Mutating a nanobody against a PqqD family chaperone

The target is a PqqD family peptide modification chaperone from a Myxococcales bacterium: MSDSPVPIPVPGSRVVSRVIDGRALLLDAGQDRIERLNDVGSFIWGLIRERRHGADALAAAVVAEFEVAEAEARADVQAFLDELEARGMVRYA

The starting nanobody is: EVQLVESGGGLVQAGGSLRLSCVASGITVDRNTLAWYRQPPGNERDWVATIFRYSSIEADSVKGRFTVSRDNAKNTLYLQMNSLEPEDTATYYCWDSNNKIWGQGTLVTVSS

The two are predicted to dock like this:
Amino acid sequence: MSDSPVPIPVPGSRVVSRVIDGRALLLDAGQDRIERLNDVGSFIWGLIRERRHGADALAAAVVAEFEVAEAEARADVQAFLDELEARGMVRYA
Amino acid sequence: EVQLVESGGGLVQAGGSLRLSCVASGITVDRNTLAWYRQPPGNERDWVATIFRYSSIEADSVKGRFTVSRDNAKNTLYLQMNSLEPEDTATYYCWDSNNKIWGQGTLVTVSS
């Protein structure tokens, strides 16, 4: 299989998630905290769980779903991914 | 110079609501990653929520009672707090992750 040269964000190895009332809830198995994403973040998280979308693909999906500018979606996705990675919710495979 | 100034704290009865404001200068709220933290008396500072341009993440401990938002025209970050409980008593801080800058904090006291 030809790998994309771009990094692919995937759920952290110990992360459990569920969608409740349209919002993704994330739990790192080693922590007592659950973190809740808003509608845009939950949409991105759904695609992260598919384990095949790089940041540009995630941004394109956000543009299509929420009708926002591409530059704004790219900035949002990258900042969101950076925060999730820092929290252990995302890793790069 | 980057500054973050919180306001809107005060004394409120349990079950009540407050809206906190964080007015930014030296940055624009729509270009920076911003967050709310709180520090209960005698405890460490706890993360409450982070907002990006369109996405956000929040601690489930506030159980959807708090909503983070921004007003780009006023360069202001908000925290809407509903159904307040005594456990929400804390000093609330605004944080700019890009510049590593804290606001001065605003005290919220929820009486039973």
């Amino acid at each position: 299989m030809s790998d994309s040269p771009v990094p692919i964000p995937v759920p952290g190895s110990r992360v459990v998630s569920r969608v409740i009332d349209g919002r993704a809830l994330l739990l790192d198995a080693g922590q007592d905290r659950i973190e809740r994403l808003n509608d845009v973040g939950s949409f991105i998280w759904g695609l992260i769980r598919e384990r095949r979308h790089g940041a540009d693909a995630l941004a394109a999906a956000v543009v299509a779903e929420f009708e926002v500018a591409e530059a704004e979606a790219r900035a949002d996705v990258q900042a969101f991914l950076d925060e999730l990675e820092a929290r252990g919710m995302v890793r790069y495979a | 110079e980057v500054q973050l100034v919180e306001s809107g704290g005060g004394l409120v009865q349990a079950g009540g609501s407050l809206r906190l404001s964080c007015v930014a200068s030296g940055i624009t709220v729509d270009r920076n990653t911003l967050a709310w933290y709180r520090q209960p008396p005698g405890n460490e500072r706890d993360w409450v929520a982070t907002i990006f341009r369109y996405s956000s993440i929040e601690a489930d401990s506030v159980k959807g009672r708090f909503t983070v938002s921004r007003d780009n025209a006023k360069n202001t970050l908000y925290l809407q707090m509903n159904s307040l409980e005594p456990e929400d008593t804390a000093t609330y801080y605004c944080w700019d992750s890009n510049n590593k800058i804290w606001g001065q904090g605003t005290l919220v006291t929820v009486s039973s």

The site combines a helical face of the target, including V40, E72, D76, F80 and E83, with a strand running from I34 to L37 and the loop residue N38. The binder's CDR2 lies across both, with F52 to S55 against the helices and S56 to E58 beside N38 and the strand. Numbering is sequential along each chain, not by an antibody scheme.

All structures and outcomes here come from a prediction model, and none is measured experimentally. Each step mutates the reference, the best design so far, and is compared with it.

1. What does T33L/S56R/A59G do to the starting design? It is expected to hurt badly, and the model cannot place the binder reliably. In the reference, binder S56 hydrogen-bonds to target N38, while T33 in CDR1 and A59 only graze the target. A long arginine may fit poorly beside N38, but the three mutations cannot be separated.

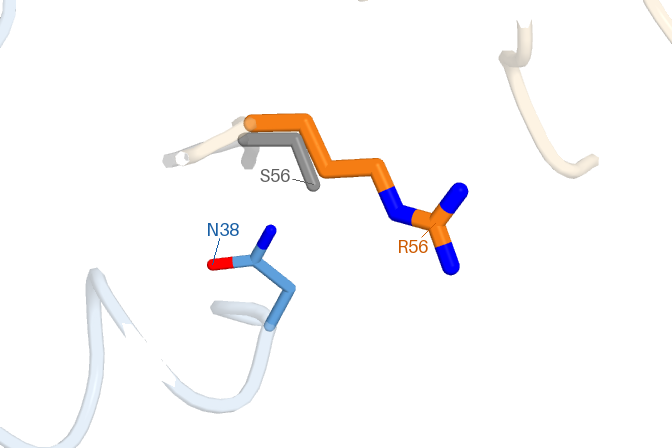
S56R beside target N38, with the old side chain gray, the new one orange and target residues blue. In every panel, a dashed line is a polar contact in that particular model; the text follows the consensus of the predictions, so the two can differ.

2. How does the aromatic set F52Y/Y54F/I57W fare? The predicted effect is strongly negative, with no dependable complex. Binder F52 normally rests on target A79, F80 and E83, and I57 on E35 and L37. Both gain bulk, which may crowd these surfaces, while position 54 loses its hydroxyl.

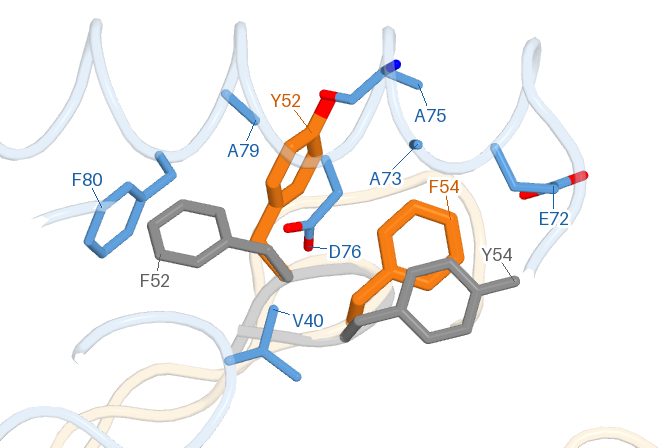
Y54F and F52Y, overlaid on the earlier pose, near target V40, E72, D76 and F80.

3. What follows from F52H/R53Q/S55D? The variant is far less likely to bind, by the model, and its position is uncertain. Glutamine cannot keep binder R53's salt bridge with target E72. Aspartate also puts a negative charge where S55 hydrogen-bonds to target D76, so repulsion is plausible.

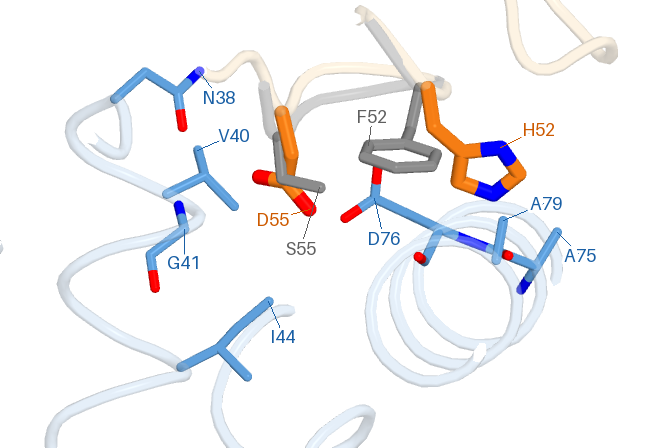
S55D and F52H, overlaid on the earlier pose, near target V40, D76 and A79.

4. What is the effect of S55M/S56T/E58D? It is expected to help, and this design becomes the reference. Binder M55 gives up serine's hydrogen bonds to target D76 but packs against V40, G41, I44, D76 and F80, plausibly filling a largely nonpolar pocket. T56 keeps the backbone bonds to target N38. D58 forms salt bridges with target R23 and R36, the latter lost by binder D60. No mutation can be credited alone.

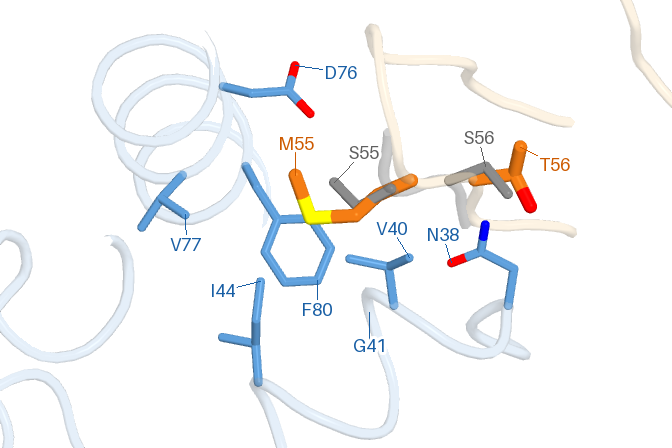
S55M and S56T among target N38, V40, G41, I44 and F80.

5. How does F52P/I57A/S97A compare? It is predicted to be very damaging, and no trustworthy pose emerges. Proline may distort CDR2, and alanine has little reach toward target E35, L37 and F80, which binder I57 covers. S97, in CDR3, has no lasting contact to lose.

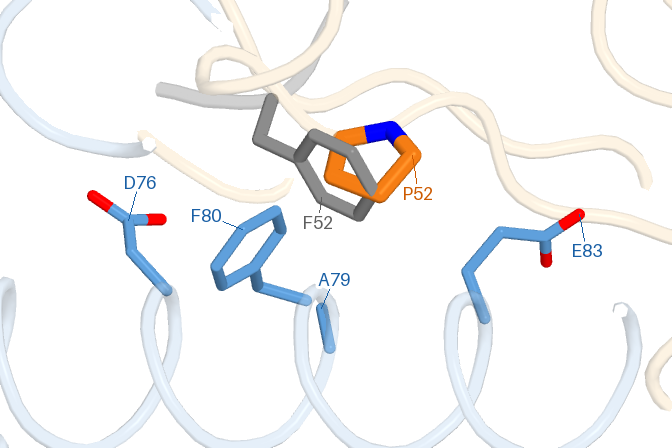
F52P beside target D76, A79, F80 and E83.

6. What happens with F52Y/Y54T/T56N? The design is far inferior by the score. Binder Y52 keeps the old packing and adds target D76, but T54 loses tyrosine's contacts with target E72 and N38, and N56 loses the backbone pairing with N38. Binder D58 also lets go of target R23. A new salt bridge from binder D46 to target R33 apparently does not compensate.

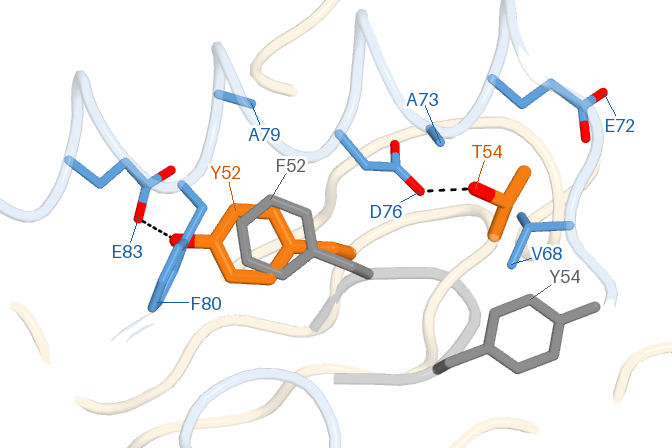
Y54T and F52Y near target V68, E72, D76 and F80, with the old binder overlaid on the new pose.

7. Does T50N/F52I/Y54W help or hurt? It is expected to hurt greatly, leaving the binding mode unresolved. Binder T50 only brushes target E83 and R87. Tryptophan may fit poorly where Y54 hydrogen-bonds to target E72, though either companion mutation could be responsible.

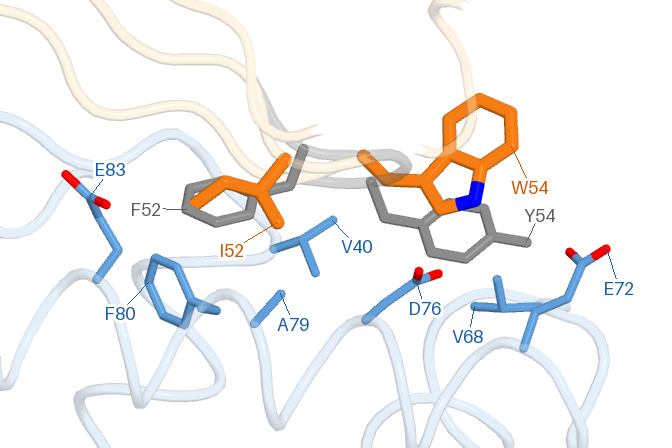
Y54W and F52I near target V68, E72, D76, F80 and E83.

8. Where does F52G/Y54L/T56S leave the design? Predicted binding falls sharply. Binder G52 has no side chain to cover target A79, F80 and E83, and L54 loses the contacts with E72. Binder R53 also drops its backbone hydrogen bond to target D76. S56 keeps threonine's contacts with target N38, so it is the least likely cause.

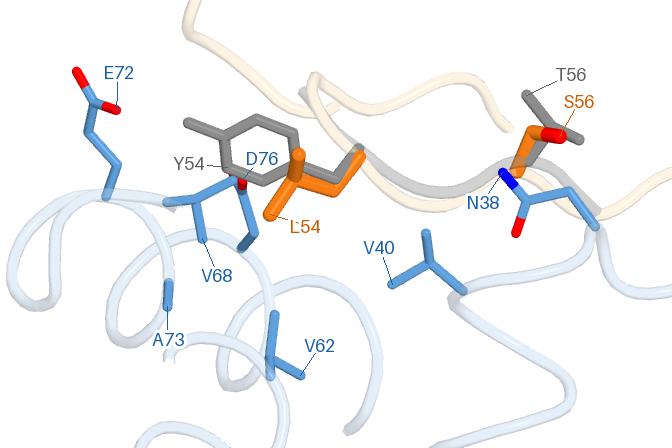
Y54L and T56S near target N38, V68, E72 and D76.

9. What comes of Y54I/T56R/I57P? The predicted effect is heavily negative, and the model settles on no pose. Proline lacks a backbone NH and may disrupt the binder segment that pairs with target R36 and N38. Arginine again crowds position 56, possibly, and isoleucine cannot replace Y54's side-chain hydrogen bond to target E72.

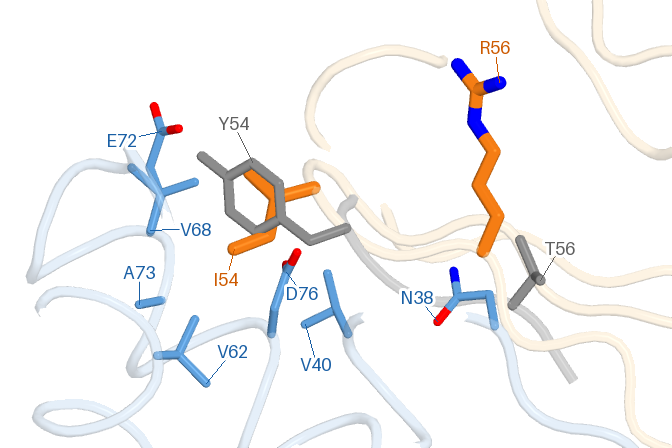
Y54I and T56R near target N38, V40, V68 and E72.

10. How is F52T/R53D/D58E judged? It is predicted to be severely damaging, with no reliable placement. Binder R53 pairs with target E72, so aspartate probably turns attraction into repulsion. Threonine makes position 52 smaller and more polar. D58E merely restores the starting residue.

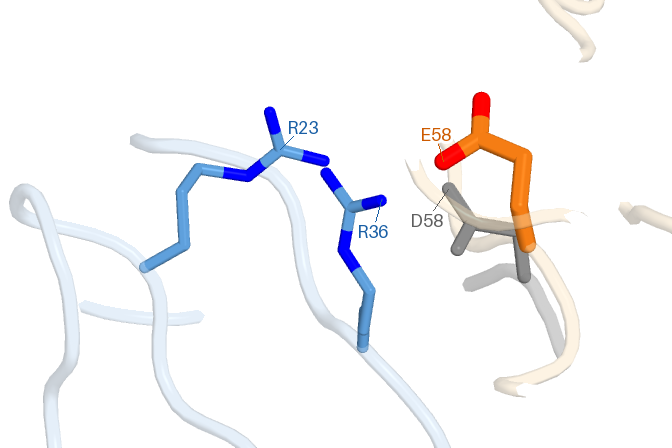
D58E, overlaid on the earlier pose, beside target R23 and R36.

11. What does M55F do alone? The binder is much less likely to bind, by the model, and has no convincing pose. Binder M55 nestles among target V40, G41, I44, D76 and F80. Both side chains are hydrophobic, so shape is the likely problem: a flexible chain can settle where a rigid ring on this backbone cannot.

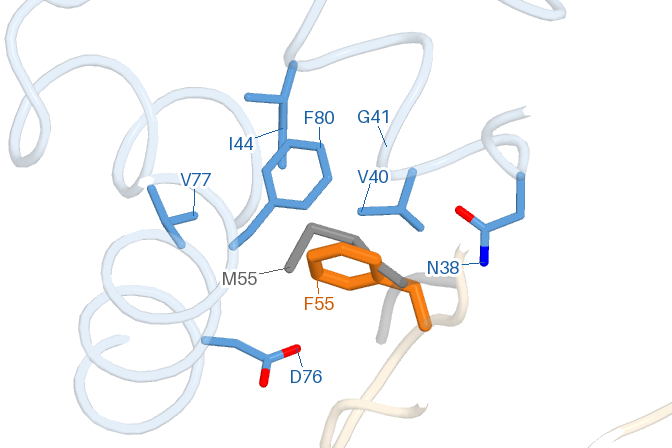
M55F among target V40, G41, I44, D76 and F80.

12. What is the result of T28N/Y54R/S97E? It is predicted to be highly advantageous, and all three mutations enter the reference. Binder R54 trades tyrosine's contacts with target V68 and E72 for a salt bridge with D76 and packing on V40. Binder T50 gains a hydrogen bond to target R87, and R53 shifts its packing from target E72 to A75. N28 and E97 make no consistent contact, which suggests that R54 matters most.

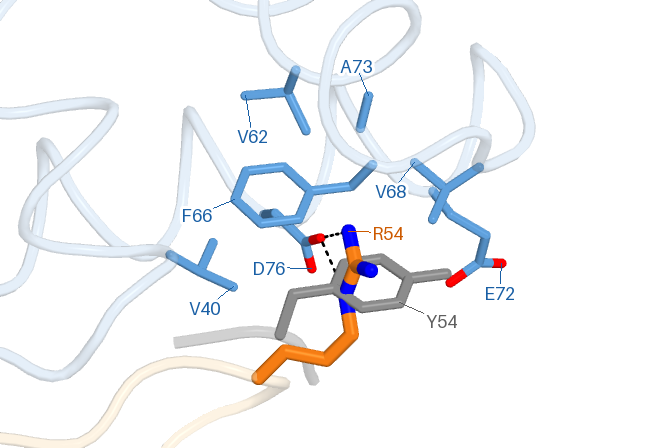
Y54R near target V40, V68, E72 and D76.

13. How does T50S/R53L/D58S perform? It is expected to hurt considerably, and the complex becomes uncertain. Leucine cannot form binder R53's salt bridges with target E72 and D76, nor can serine form D58's with R36. These lost charge pairs probably matter more than trimming T50, which hydrogen-bonds to target R87.

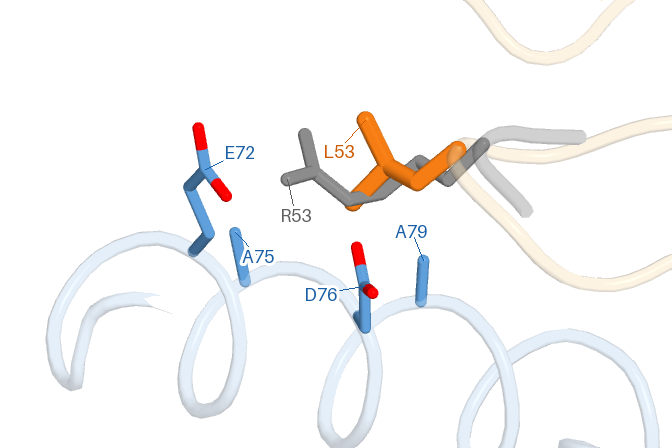
R53L beside target E72, A75, D76 and A79.

14. What does F52V do by itself? The predicted effect is positive, and V52 joins the reference. Binder V52 still packs on target A79, F80 and E83. Meanwhile binder M55 regains target G41 and I44, and I57 regains F80. A compact side chain may let its neighbors sit closer, whereas G52 in step 8 lost contact altogether.

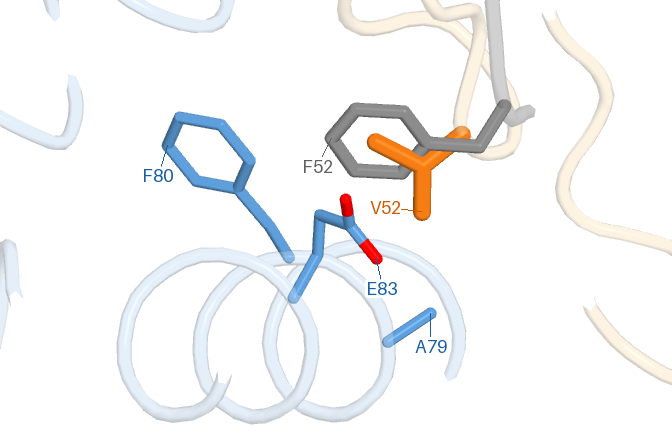
F52V against target A79, F80 and E83.

15. What happens when R54Y restores the tyrosine? The reversal is predicted to be very damaging. Binder Y54 still packs on target V40 and D76, but the salt bridge with D76 and the backbone hydrogen bond to N38 disappear. Binder R53 also leaves target A75 and A79. This single mutation isolates the value of R54, probably its positive charge beside an acidic helix.

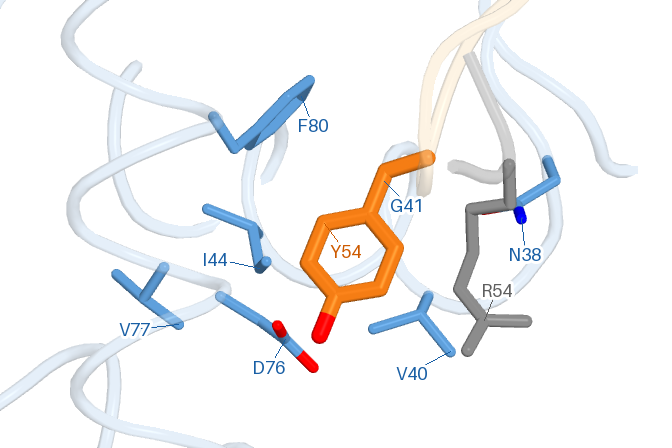
R54Y near target N38, V40, D76 and F80, with the old binder overlaid on the new pose.

16. And what of R54Y/T56N/A59Y? The predicted effect is strongly negative, with no credible pose. Losing binder R54 could suffice, so little can be concluded about N56 beside target N38, or about a large ring where A59 grazes target I34.

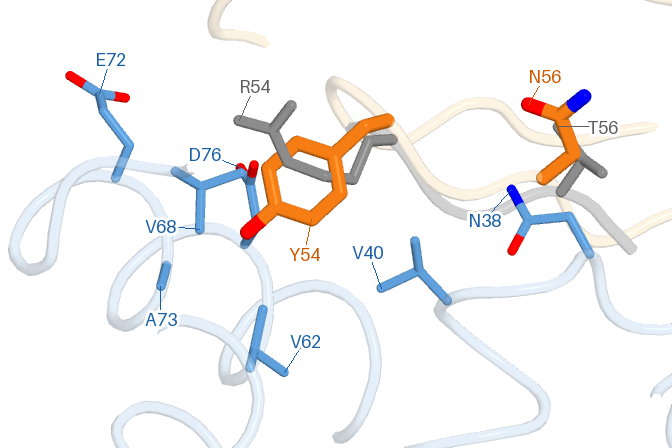
R54Y and T56N near target N38, V40, E72 and D76.

17. How does V52F/R54Y/M55S turn out? It is far inferior by the score. With these three starting residues restored, the binder shifts. Its Y54 takes over M55's pocket around target V40, I44 and F80, while S55 moves to E35 and L37. Binder R31 now pairs with target E72 and D76, but framework W47 leaves E35 and R87. Filling the pocket this way appears insufficient.

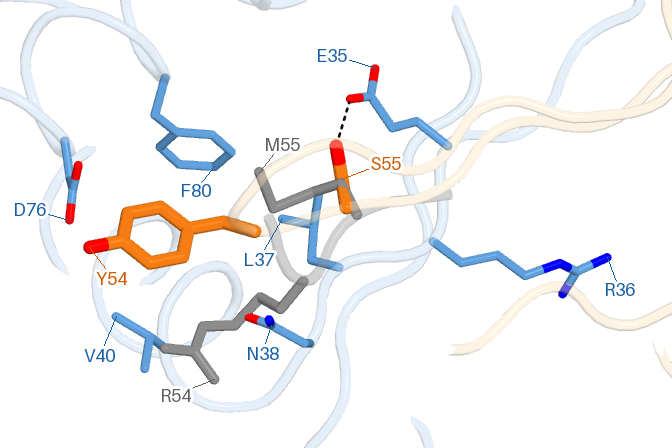
R54Y and M55S near target E35, L37, V40 and F80, with the old binder overlaid on the new pose.

18. What is predicted for R54L/I57V/D58Q? The binder is far less likely to bind, by the model. Its L54 touches target V40 and V68 but cannot form a salt bridge with D76. The shorter V57 keeps target E35 and L37 but loses F80 and R87. Q58 retains the backbone pairing with target R36, so the first two mutations are likelier causes.

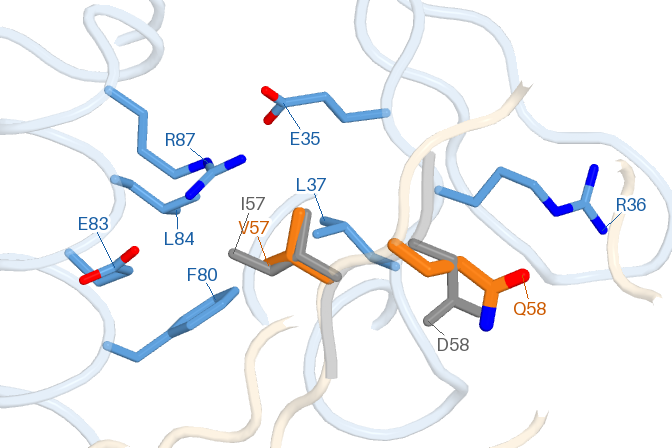
I57V and D58Q near target E35, R36, L37, F80 and R87.

19. What does T50P/R53T/R54L bring? It is expected to hurt severely, and the model finds no dependable arrangement. Both binder arginines facing target E72 and D76 are gone. Proline also removes T50's hydrogen-bonding hydroxyl near target R87 and may strain the binder's strand.

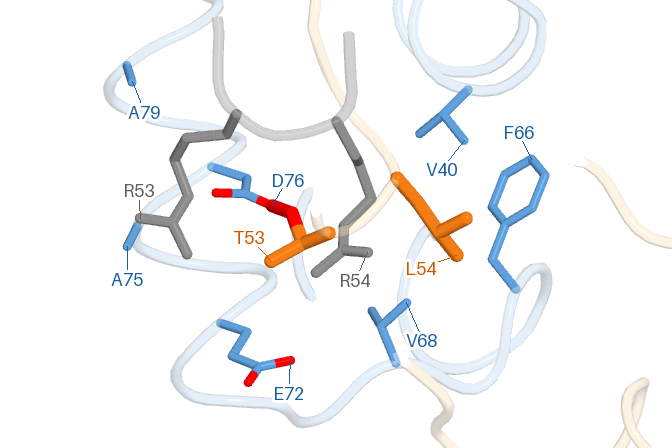
R54L and R53T near target V40, E72, A75 and D76.

The best design is the reference from step 14, carrying T28N/F52V/Y54R/S55M/S56T/E58D/S97E. It is predicted to be far superior to the start, with a confidently modelled interface: EVQLVESGGGLVQAGGSLRLSCVASGINVDRNTLAWYRQPPGNERDWVATIVRRMTIDADSVKGRFTVSRDNAKNTLYLQMNSLEPEDTATYYCWDENNKIWGQGTLVTVSS

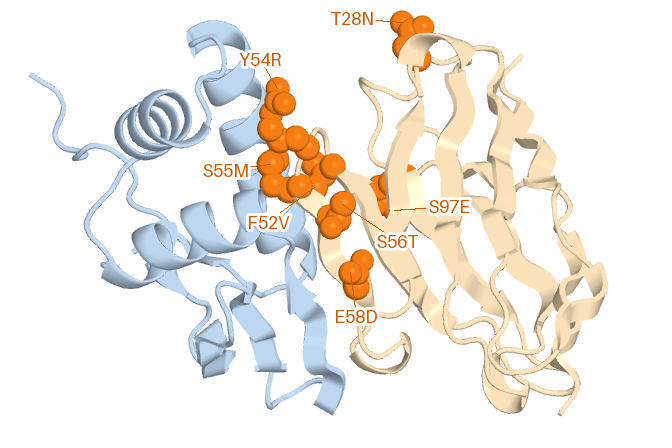
The final complex, with the target pale blue, the binder pale orange and side chains that differ from the start as orange spheres.

Against this target, the predictions favor a CDR2 that brings positive charge to the acidic helix. Binder R53 pairs with target E72 and D76, and R54 with D76. The evidence is firmest for R54, since R53 is only ever replaced alongside other mutations.

They also favor hydrophobic side chains of modest size: valine at binder position 52 against target A79 and F80, flexible methionine at 55 among V40, G41, I44 and F80, and, less certainly, isoleucine at 57 across L37 and F80. Binder T56, D58 and D60 pair backbone to backbone with target N38, R36 and I34, while W47 and T50 support the edge at target R87.

The predictions argue most directly against phenylalanine at 55 and against trading R54 for tyrosine. Acidic residues facing target D76 or E72, long side chains at 56, and prolines in CDR2 also look best avoided, though these appear only in combined mutations.